# Tuning a helical minibinder, side chain by side chain

The target is a protein-glutamate methylesterase/protein-glutamine glutaminase from Bacteroidota, possibly just one domain of it.

Target sequence: MEQKATQPSFKKILVIDDSATDRYIAKRMAEKYYFAEEIVLQELATTALQYLLSLEGTPHLLPQFIFLDINMPEMNGFEFLEEYAKFSESIKLNCIIMMITSSTHPGDLKRAESNPLVIGFLNKPLSKEKFESIKDEFLLKKH

Starting binder: MSRRERELERLLRRLKREYKRVYTEIFSEMIEWEALADETGSRGRRREYEREYARAYERLRRAIRGYDRQLAEAERELRAAQ

A model of the two together, with the target as the first chain:
């Protein structure tokens, strides 16, 4: 008889990161700490944009959180945000963007802070503490 | 950098913190209403939770538009102070 598992906190997240290692770590940590039922991985900013646009007519299928790497080839995380900003409200109001980085550059922090689409800015790796902090911030407690 | 510029930059940081707080609170509410709507077997309760989700969604849109206006205003003043 299978033991009941803890329910994942969120329905779906999207991780956009060109590093196969970092995508794998993010997926495994999200799974281990019951962060999300579905974890979508994209290695390119452009394919991630196409994925999100394809869900415009089905907003209930949009990821609740987008973890967006800054340093990616061809289209970086800030360039992703420029294209994402052009999307309809039906996409942008259903997704929280968390920028992620392997190191904190003061200029990157300032750019992220000035962008109204960016709600969080985190260092890699996506750890237990970071996922638990997000749960504490975004899950309303019942008494 | 002038005193006025420093004051405007501090204002922008305060505006972003308050915006993030409000955004987070509303989005958390949207998540909860969606979960309640998904879990209930009652069509009447589902419709109620969906209405609450829609109300929170509209509040989120207003919060974003309000912040966009405040940001545009503060950025104009910062540019004029330079």
């Amino acid at each position: 008889m299978e033991q009941k598992a803890t329910q994942p906190s969120f329905k779906k997240i999207l991780v956009i990161d060109d590093s196969a290692t970092d995508r794998y770590i993010a997926k495994r940590m999200a799974e281990k700490y019951y962060f999300a039922e579905e974890i979508v991985l994209q290695e390119l900013a452009t394919t991630a944009l196409q994925y999100l646009l394809s869900l415009e007519g089905t907003p209930h299928l949009l990821p609740q959180f987008i973890f967006l790497d800054i340093n990616m080839p061809e289209m970086n995380g800030f360039e992703f945000l420029e294209e994402y900003a052009k999307f309809s409200e039906s996409i942008k109001l259903n997704c929280i963007i968390m920028m992620i980085t392997s190191s904190t550059h003061p200029g990157d922090l300032k750019r992220a802070e000035s962008n109204p689409l960016v709600i969080g800015f985190l260092n890699k790796p996506l750890s237990k503490e970071k996922f638990e902090s997000i749960k504490d911030e975004f899950l309303l407690k019942k008494h | 950098m002038s005193r006025r510029e420093r004051e405007l930059e501090r204002l922008l940081r305060r505006l972003k913190r308050e915006y993030k707080r409000v955004y987070t609170e509303i989005f958390s509410e949207m998540i909860e209403w969606e979960a309640l709507a998904d879990e209930t077997g009652s069509r009447g309760r589902r419709r109620e939770y969906e209405r609450e989700y829609a109300r929170a969604y509209e509040r989120l849109r207003r919060a974003i538009r309000g912040y966009d206006r405040q940001l545009a205003e503060a950025e104009r003043e910062l540019r004029a102070a330079q």

The 82-residue binder lays two helices against the target. Helix 1 runs across the target's hydrophobic P116, I119, I96, F138 and F10, ending with salt bridges to its K11. Helix 2 gathers around the target's L93 and offers arginines to its E89.

All structures and binding changes here come from computer predictions rather than laboratory measurements. Each step mutates the incumbent, the best binder so far.

## Step 1: Positions 38 and 64

Problem: Do D to N at position 38 and I to M at position 64 make a weaker binder?

Solution: Yes, far weaker by prediction. D38 originally pairs with the target's K11, and I64 rests against its L93. The mutations remove a charge and reshape a hydrophobic side chain, but without a reliable pose, neither can be singled out.

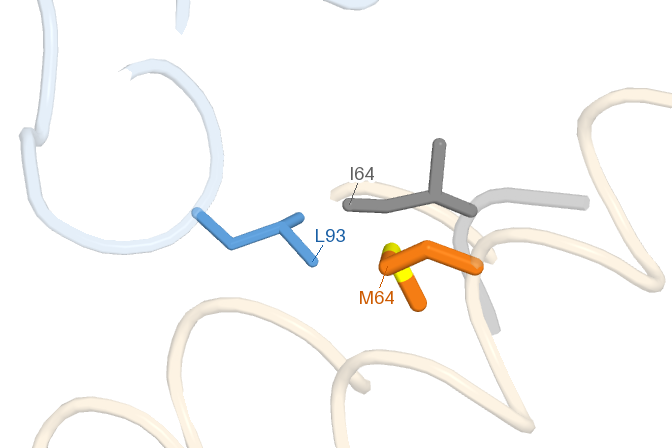
I to M at position 64 beside the target's L93, with the old side chain gray, the new one orange and target residues blue. Only one of the repeated predictions is pictured each time, with dashes for its possible hydrogen bonds; the text counts only contacts that most of the models share.

## Step 2: Positions 16 and 29

Problem: What is the net effect of K to A at position 16 and E to I at position 29?

Solution: A large predicted loss in binding. K16 hydrogen-bonds to the target's backbone at E113, N115 and V118, while E29 only grazes its L140. Alanine's side chain cannot make those bonds, a plausible cause, though the mutations come together and the new placement is uncertain.

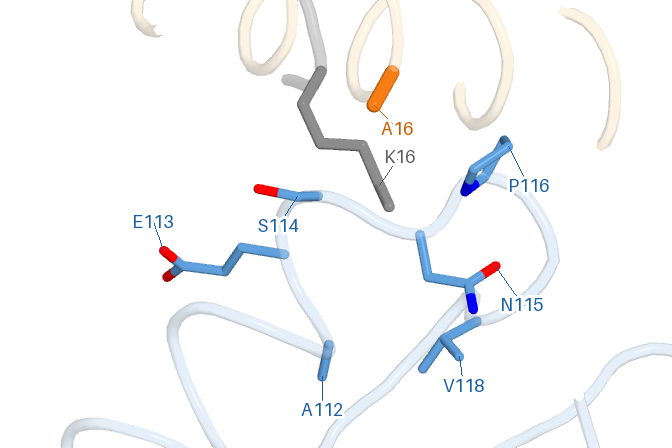
K to A at position 16, near the target's E113, N115 and V118.

## Step 3: Position 65

Problem: What's the binding outcome of R to Y at position 65?

Solution: A steep predicted reduction. On helix 2, R65 forms a salt bridge with the target's E89. No dependable pose emerges, but neutral tyrosine's inability to replace that charge pairing may explain the drop.

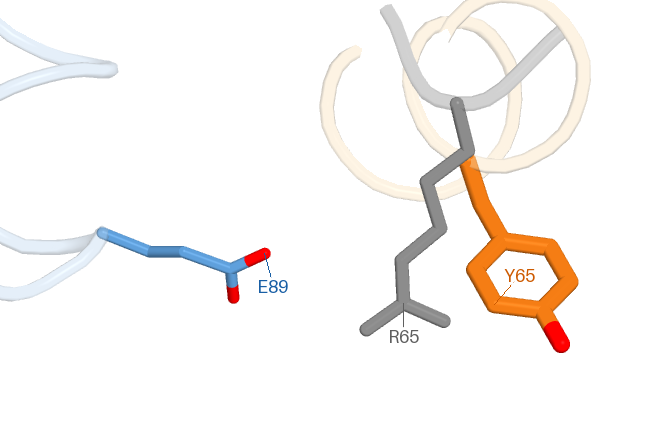
R to Y at position 65, beside the target's E89.

## Step 4: Positions 28 and 34

Problem: Would you expect S to P at position 28 and E to S at position 34 to destabilise the complex?

Solution: No, the modelled complex is greatly stabilised, and this becomes the incumbent. Proline gives up serine's hydrogen bond to the target's F138 backbone but touches its L139 as well as F138 and L140. S34 replaces a salt bridge to the target's K11 with a hydrogen bond.

Elsewhere, the binder's K20 gains a salt bridge to the target's E137. Proline's nonpolar ring may suit its greasy surroundings, although either mutation could be responsible.

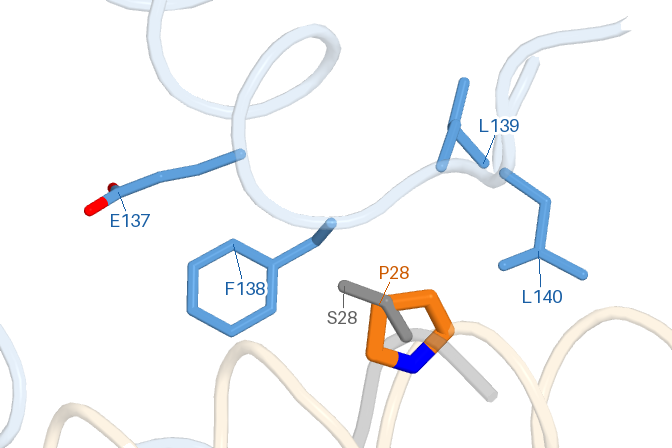
S to P at position 28, near the target's F138, L139 and L140.

## Step 5: Position 64

Problem: What does I to L at position 64 do to the interaction?

Solution: It loosens the predicted interaction considerably. Isoleucine sits against the target's L93, whereas leucine hardly reaches it, and the binder's K20 loses its salt bridge. These side chains are the same size, so branching probably matters.

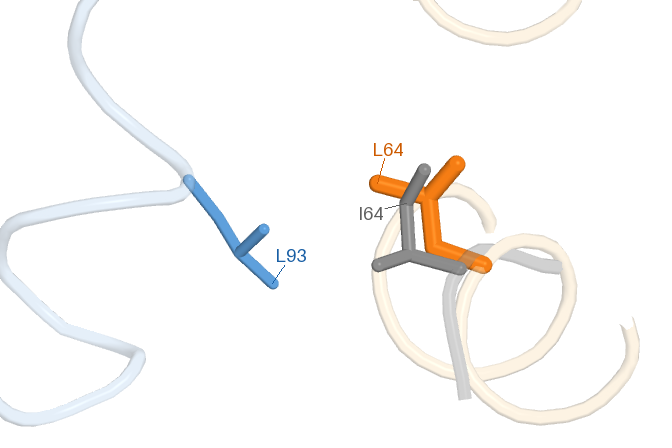
I to L at position 64, beside the target's L93.

## Step 6: Position 64

Problem: Would I to G at position 64 strengthen the binder's grip?

Solution: No, the computed grip is much weaker, with no trustworthy pose. Glycine removes the side chain that meets the target's L93 and may also make helix 2 floppier.

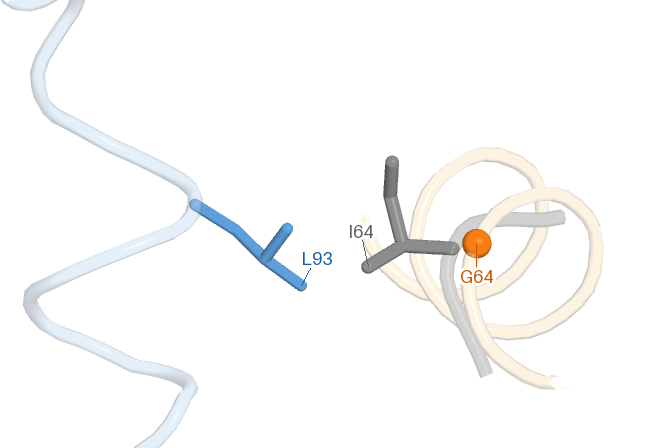
I to G at position 64, beside the target's L93.

## Step 7: Positions 23 and 27

Problem: Is the binder weaker with Y to R at position 23 and F to D at position 27?

Solution: Yes, it is predicted to be far weaker. R23 adds hydrogen bonds to the target's backbone at L93 and C95 but loses tyrosine's contact with its I96. F27 spans the target's Q64, N94, I96 and F138, while aspartate keeps only the last two. Putting a charge against those hydrophobic residues may cost more than the new bonds repay.

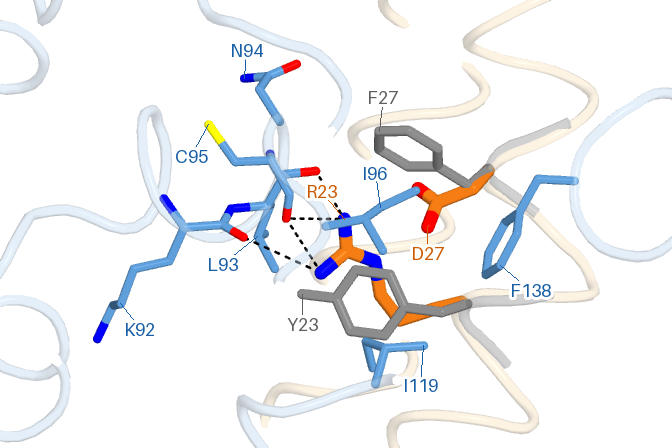
Y to R at position 23 and F to D at position 27, near the target's L93, I96 and F138.

## Step 8: Positions 16 and 38

Problem: What is the net effect of K to R at position 16 and D to A at position 38?

Solution: Essentially none on predicted binding, so the incumbent stays. Residue 16 shifts from the target's E113 to S114, bonding to its backbone. Binder positions 34 and 38 lose their links to the target's K11, while the binder's K20 trades its salt bridge for backbone hydrogen bonds. Gains and losses may cancel.

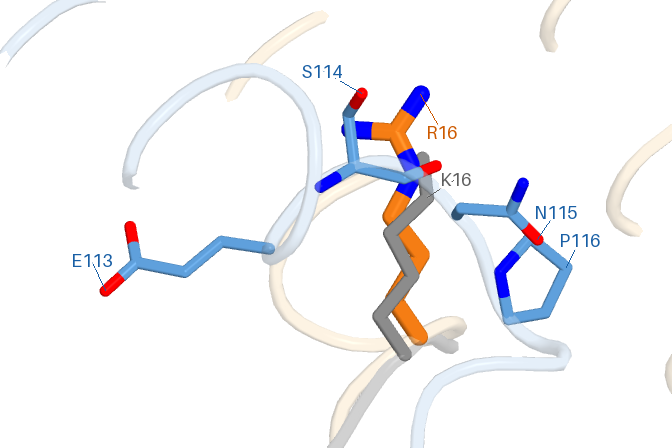
K to R at position 16, near the target's E113 and S114.

## Step 9: Positions 30 and 31

Problem: What's the outcome of M to E at position 30 and I to L at position 31?

Solution: A large reduction in expected binding. M30 skims the target's L93 and N94, and I31 leans on its F10. A partly buried charge or altered branching could be at fault, but the variant cannot be placed well enough to tell.

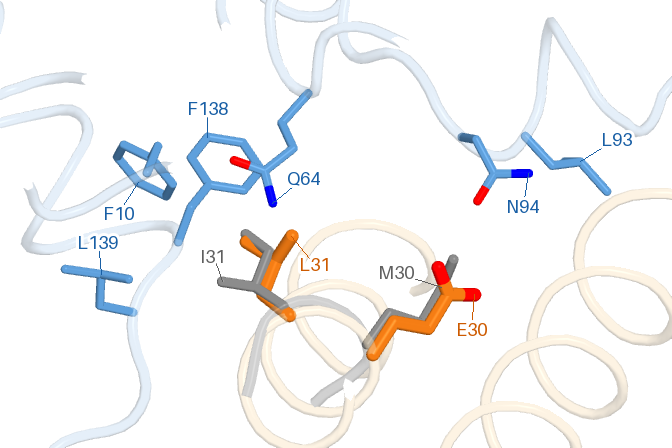
M to E at position 30 and I to L at position 31, near the target's F10, L93 and N94.

## Step 10: Positions 31 and 61

Problem: Would I to V at position 31 and R to K at position 61 destabilise the complex?

Solution: No, predicted stability stays about level, and the incumbent remains. Valine, branched like isoleucine, still meets the target's F10. K61 stays against the target's E89 and L93 without arginine's salt bridge. Preserved packing probably explains the tolerance.

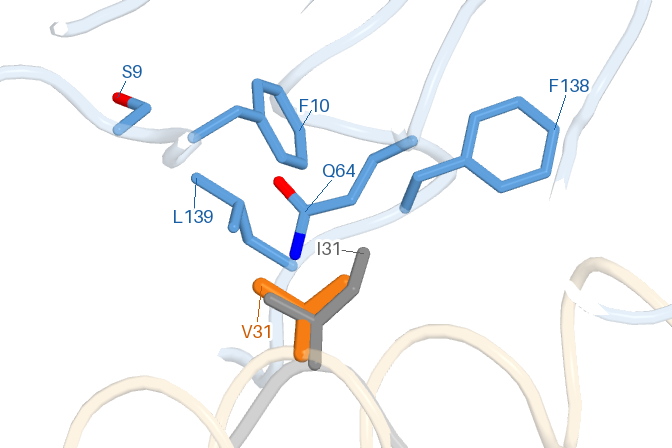
I to V at position 31, near the target's F10.

## Step 11: Positions 16 and 28

Problem: What do K to H at position 16 and P to D at position 28 do to the interaction?

Solution: They sharply loosen the modelled interaction. The binder sits differently, with residue 16 leaving the target's E113 and residue 28 leaving its F138, L139 and L140. Histidine may lack the reach, and aspartate seems ill suited to that hydrophobic patch.

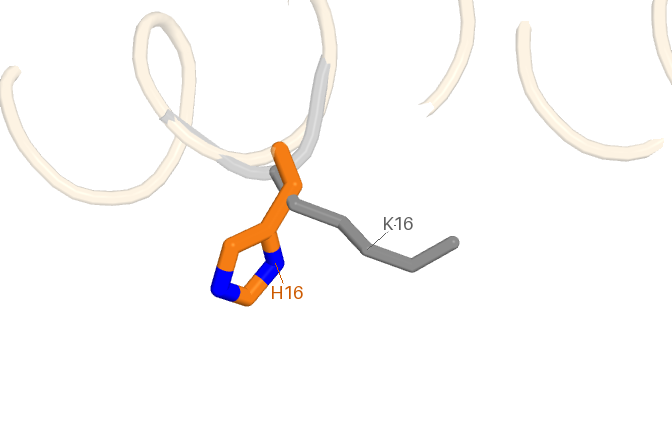
K to H at position 16, with the old binder overlaid on the new pose and no target residue near enough to draw.

## Step 12: Position 61

Problem: Would R to K at position 61 alone strengthen the grip?

Solution: No, predicted binding stays roughly where it is, so arginine is kept. Lysine again touches the target's E89 and L93 without the salt bridge, suggesting that this particular bridge is dispensable.

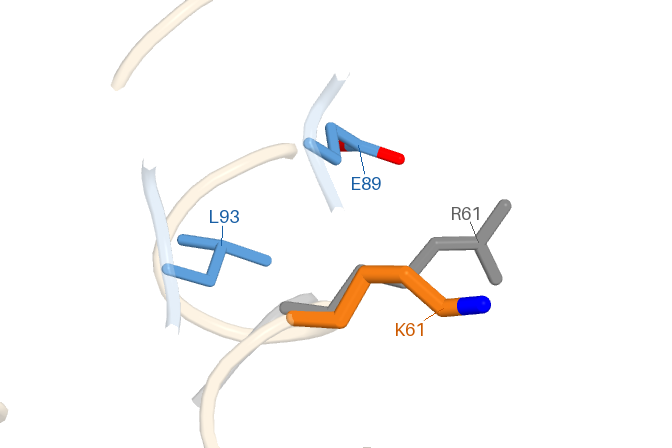
R to K at position 61, beside the target's E89 and L93.

## Step 13: Position 11

Problem: Does L to E at position 11 make a weaker binder?

Solution: It is predicted to be stronger, in fact, and becomes the incumbent. Neither side chain at this helix 1 position makes lasting contact with the target, so contacts do not explain the gain.

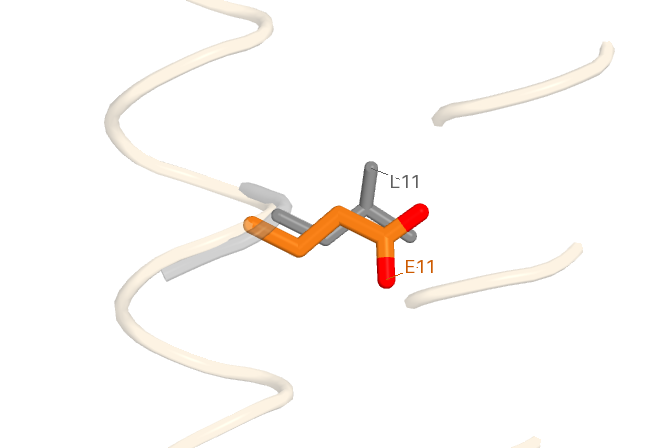
L to E at position 11, with no target residue near enough to draw.

## Step 14: Positions 19 and 23

Problem: What is the net effect of Y to R at position 19 and Y to Q at position 23?

Solution: A net gain in predicted binding, and both mutations carry forward. R19 still rests on the target's P116. Q23 keeps contact with the target's I96 and I119, though it loses a hydrogen bond to the K92 backbone there. Neither aromatic ring appears essential.

The binder's K16 moves its bonding from the target's A112 and E113 backbone to S114, while the binder's K20 picks up E113. This rearrangement may help, but neither mutation earns separate credit.

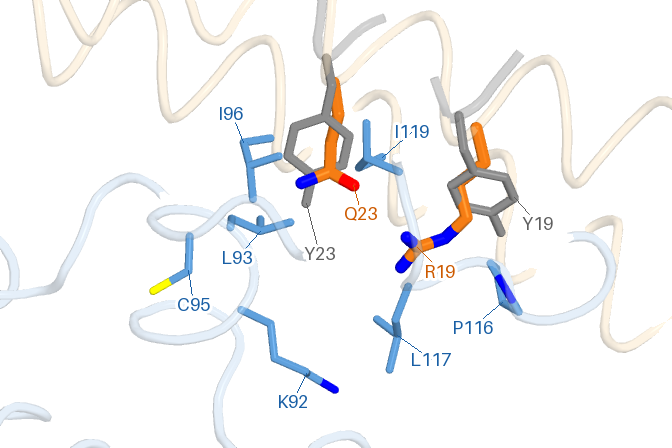
Y to R at position 19 and Y to Q at position 23, near the target's I96, P116 and I119.

## Step 15: Positions 29 and 60

Problem: What's the outcome of E to G at position 29 and L to R at position 60?

Solution: A severe reduction in computed binding, with the pose unresolved. E29 merely brushes the target's L140, while L60 presses against its L93. Bulky, charged arginine may disrupt that packing, and glycine may weaken helix 1.

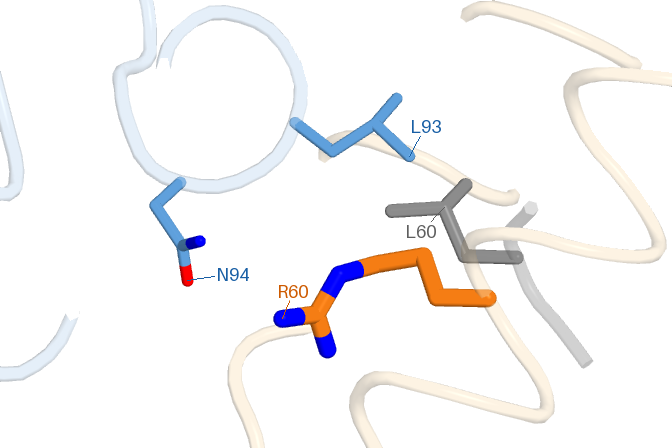
L to R at position 60, near the target's L93 and N94.

## Step 16: Positions 19 and 28

Problem: Would you expect R to F at position 19 and P to S at position 28 to destabilise the complex?

Solution: Yes, strongly, according to the prediction. F19 retains contact with the target's P116, and S28 adds hydrogen bonds to its E137 and F138 backbone. However, the binder's K16 and K20 lose backbone bonds to the target's S114 and N115. Together with step 4, this suggests proline matters, though neither step isolates it.

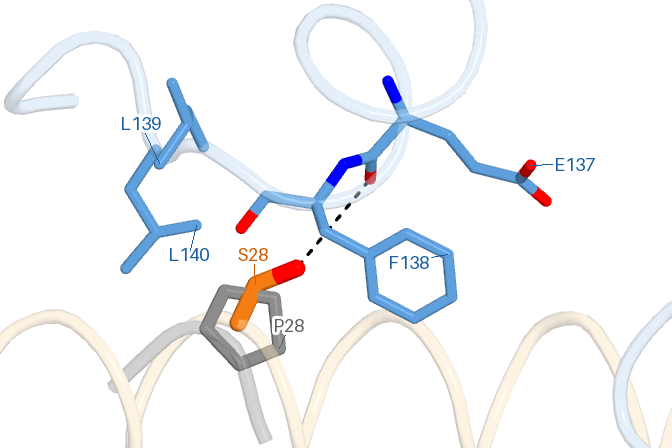
P to S at position 28, near the target's E137, F138 and L140.

## Step 17: Position 60

Problem: What does L to P at position 60 do to the interaction?

Solution: It greatly loosens the predicted interaction. Residue 60 loses the target's L93, and the binder's Q23 slips off the target's I119. Proline lacks leucine's reach and may distort helix 2.

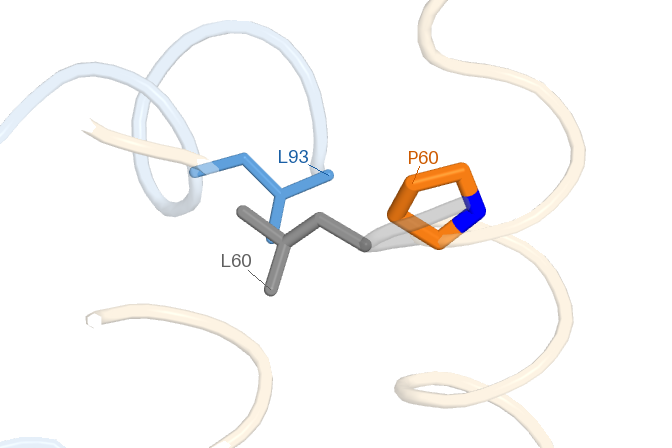
L to P at position 60, beside the target's L93.

## What this target wants

The best design, predicted to bind far better than the start, combines L to E at position 11, Y to R at 19, Y to Q at 23, S to P at 28 and E to S at 34.

Final binder: MSRRERELERELRRLKRERKRVQTEIFPEMIEWSALADETGSRGRRREYEREYARAYERLRRAIRGYDRQLAEAERELRAAQ

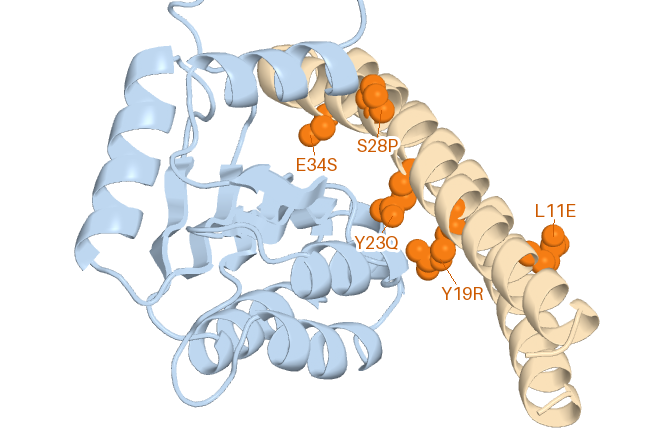
The final complex, with the target pale blue, the binder pale orange and side chains that differ from the start as orange spheres.

On helix 1, the predictions favor nonpolar side chains along the target's I96, F138 and F10: phenylalanine at 27, proline at 28, and isoleucine or valine at 31. They also favor long, positive side chains at 16 and 20 that reach the target's backbone from E113 to V118. Binder positions 19 and 23 accept arginine and glutamine, and glutamate is preferred at 11 for reasons unknown.

On helix 2, they favor L60 and I64 against the target's L93, and R65 facing its E89. Salt bridges from binder positions 34, 38 and 61 look negotiable. The predictions argue against acidic residues at 27, 28 or 30, arginine or proline at 60, and even modest reshaping at 64, though several of these warnings rest on paired mutations.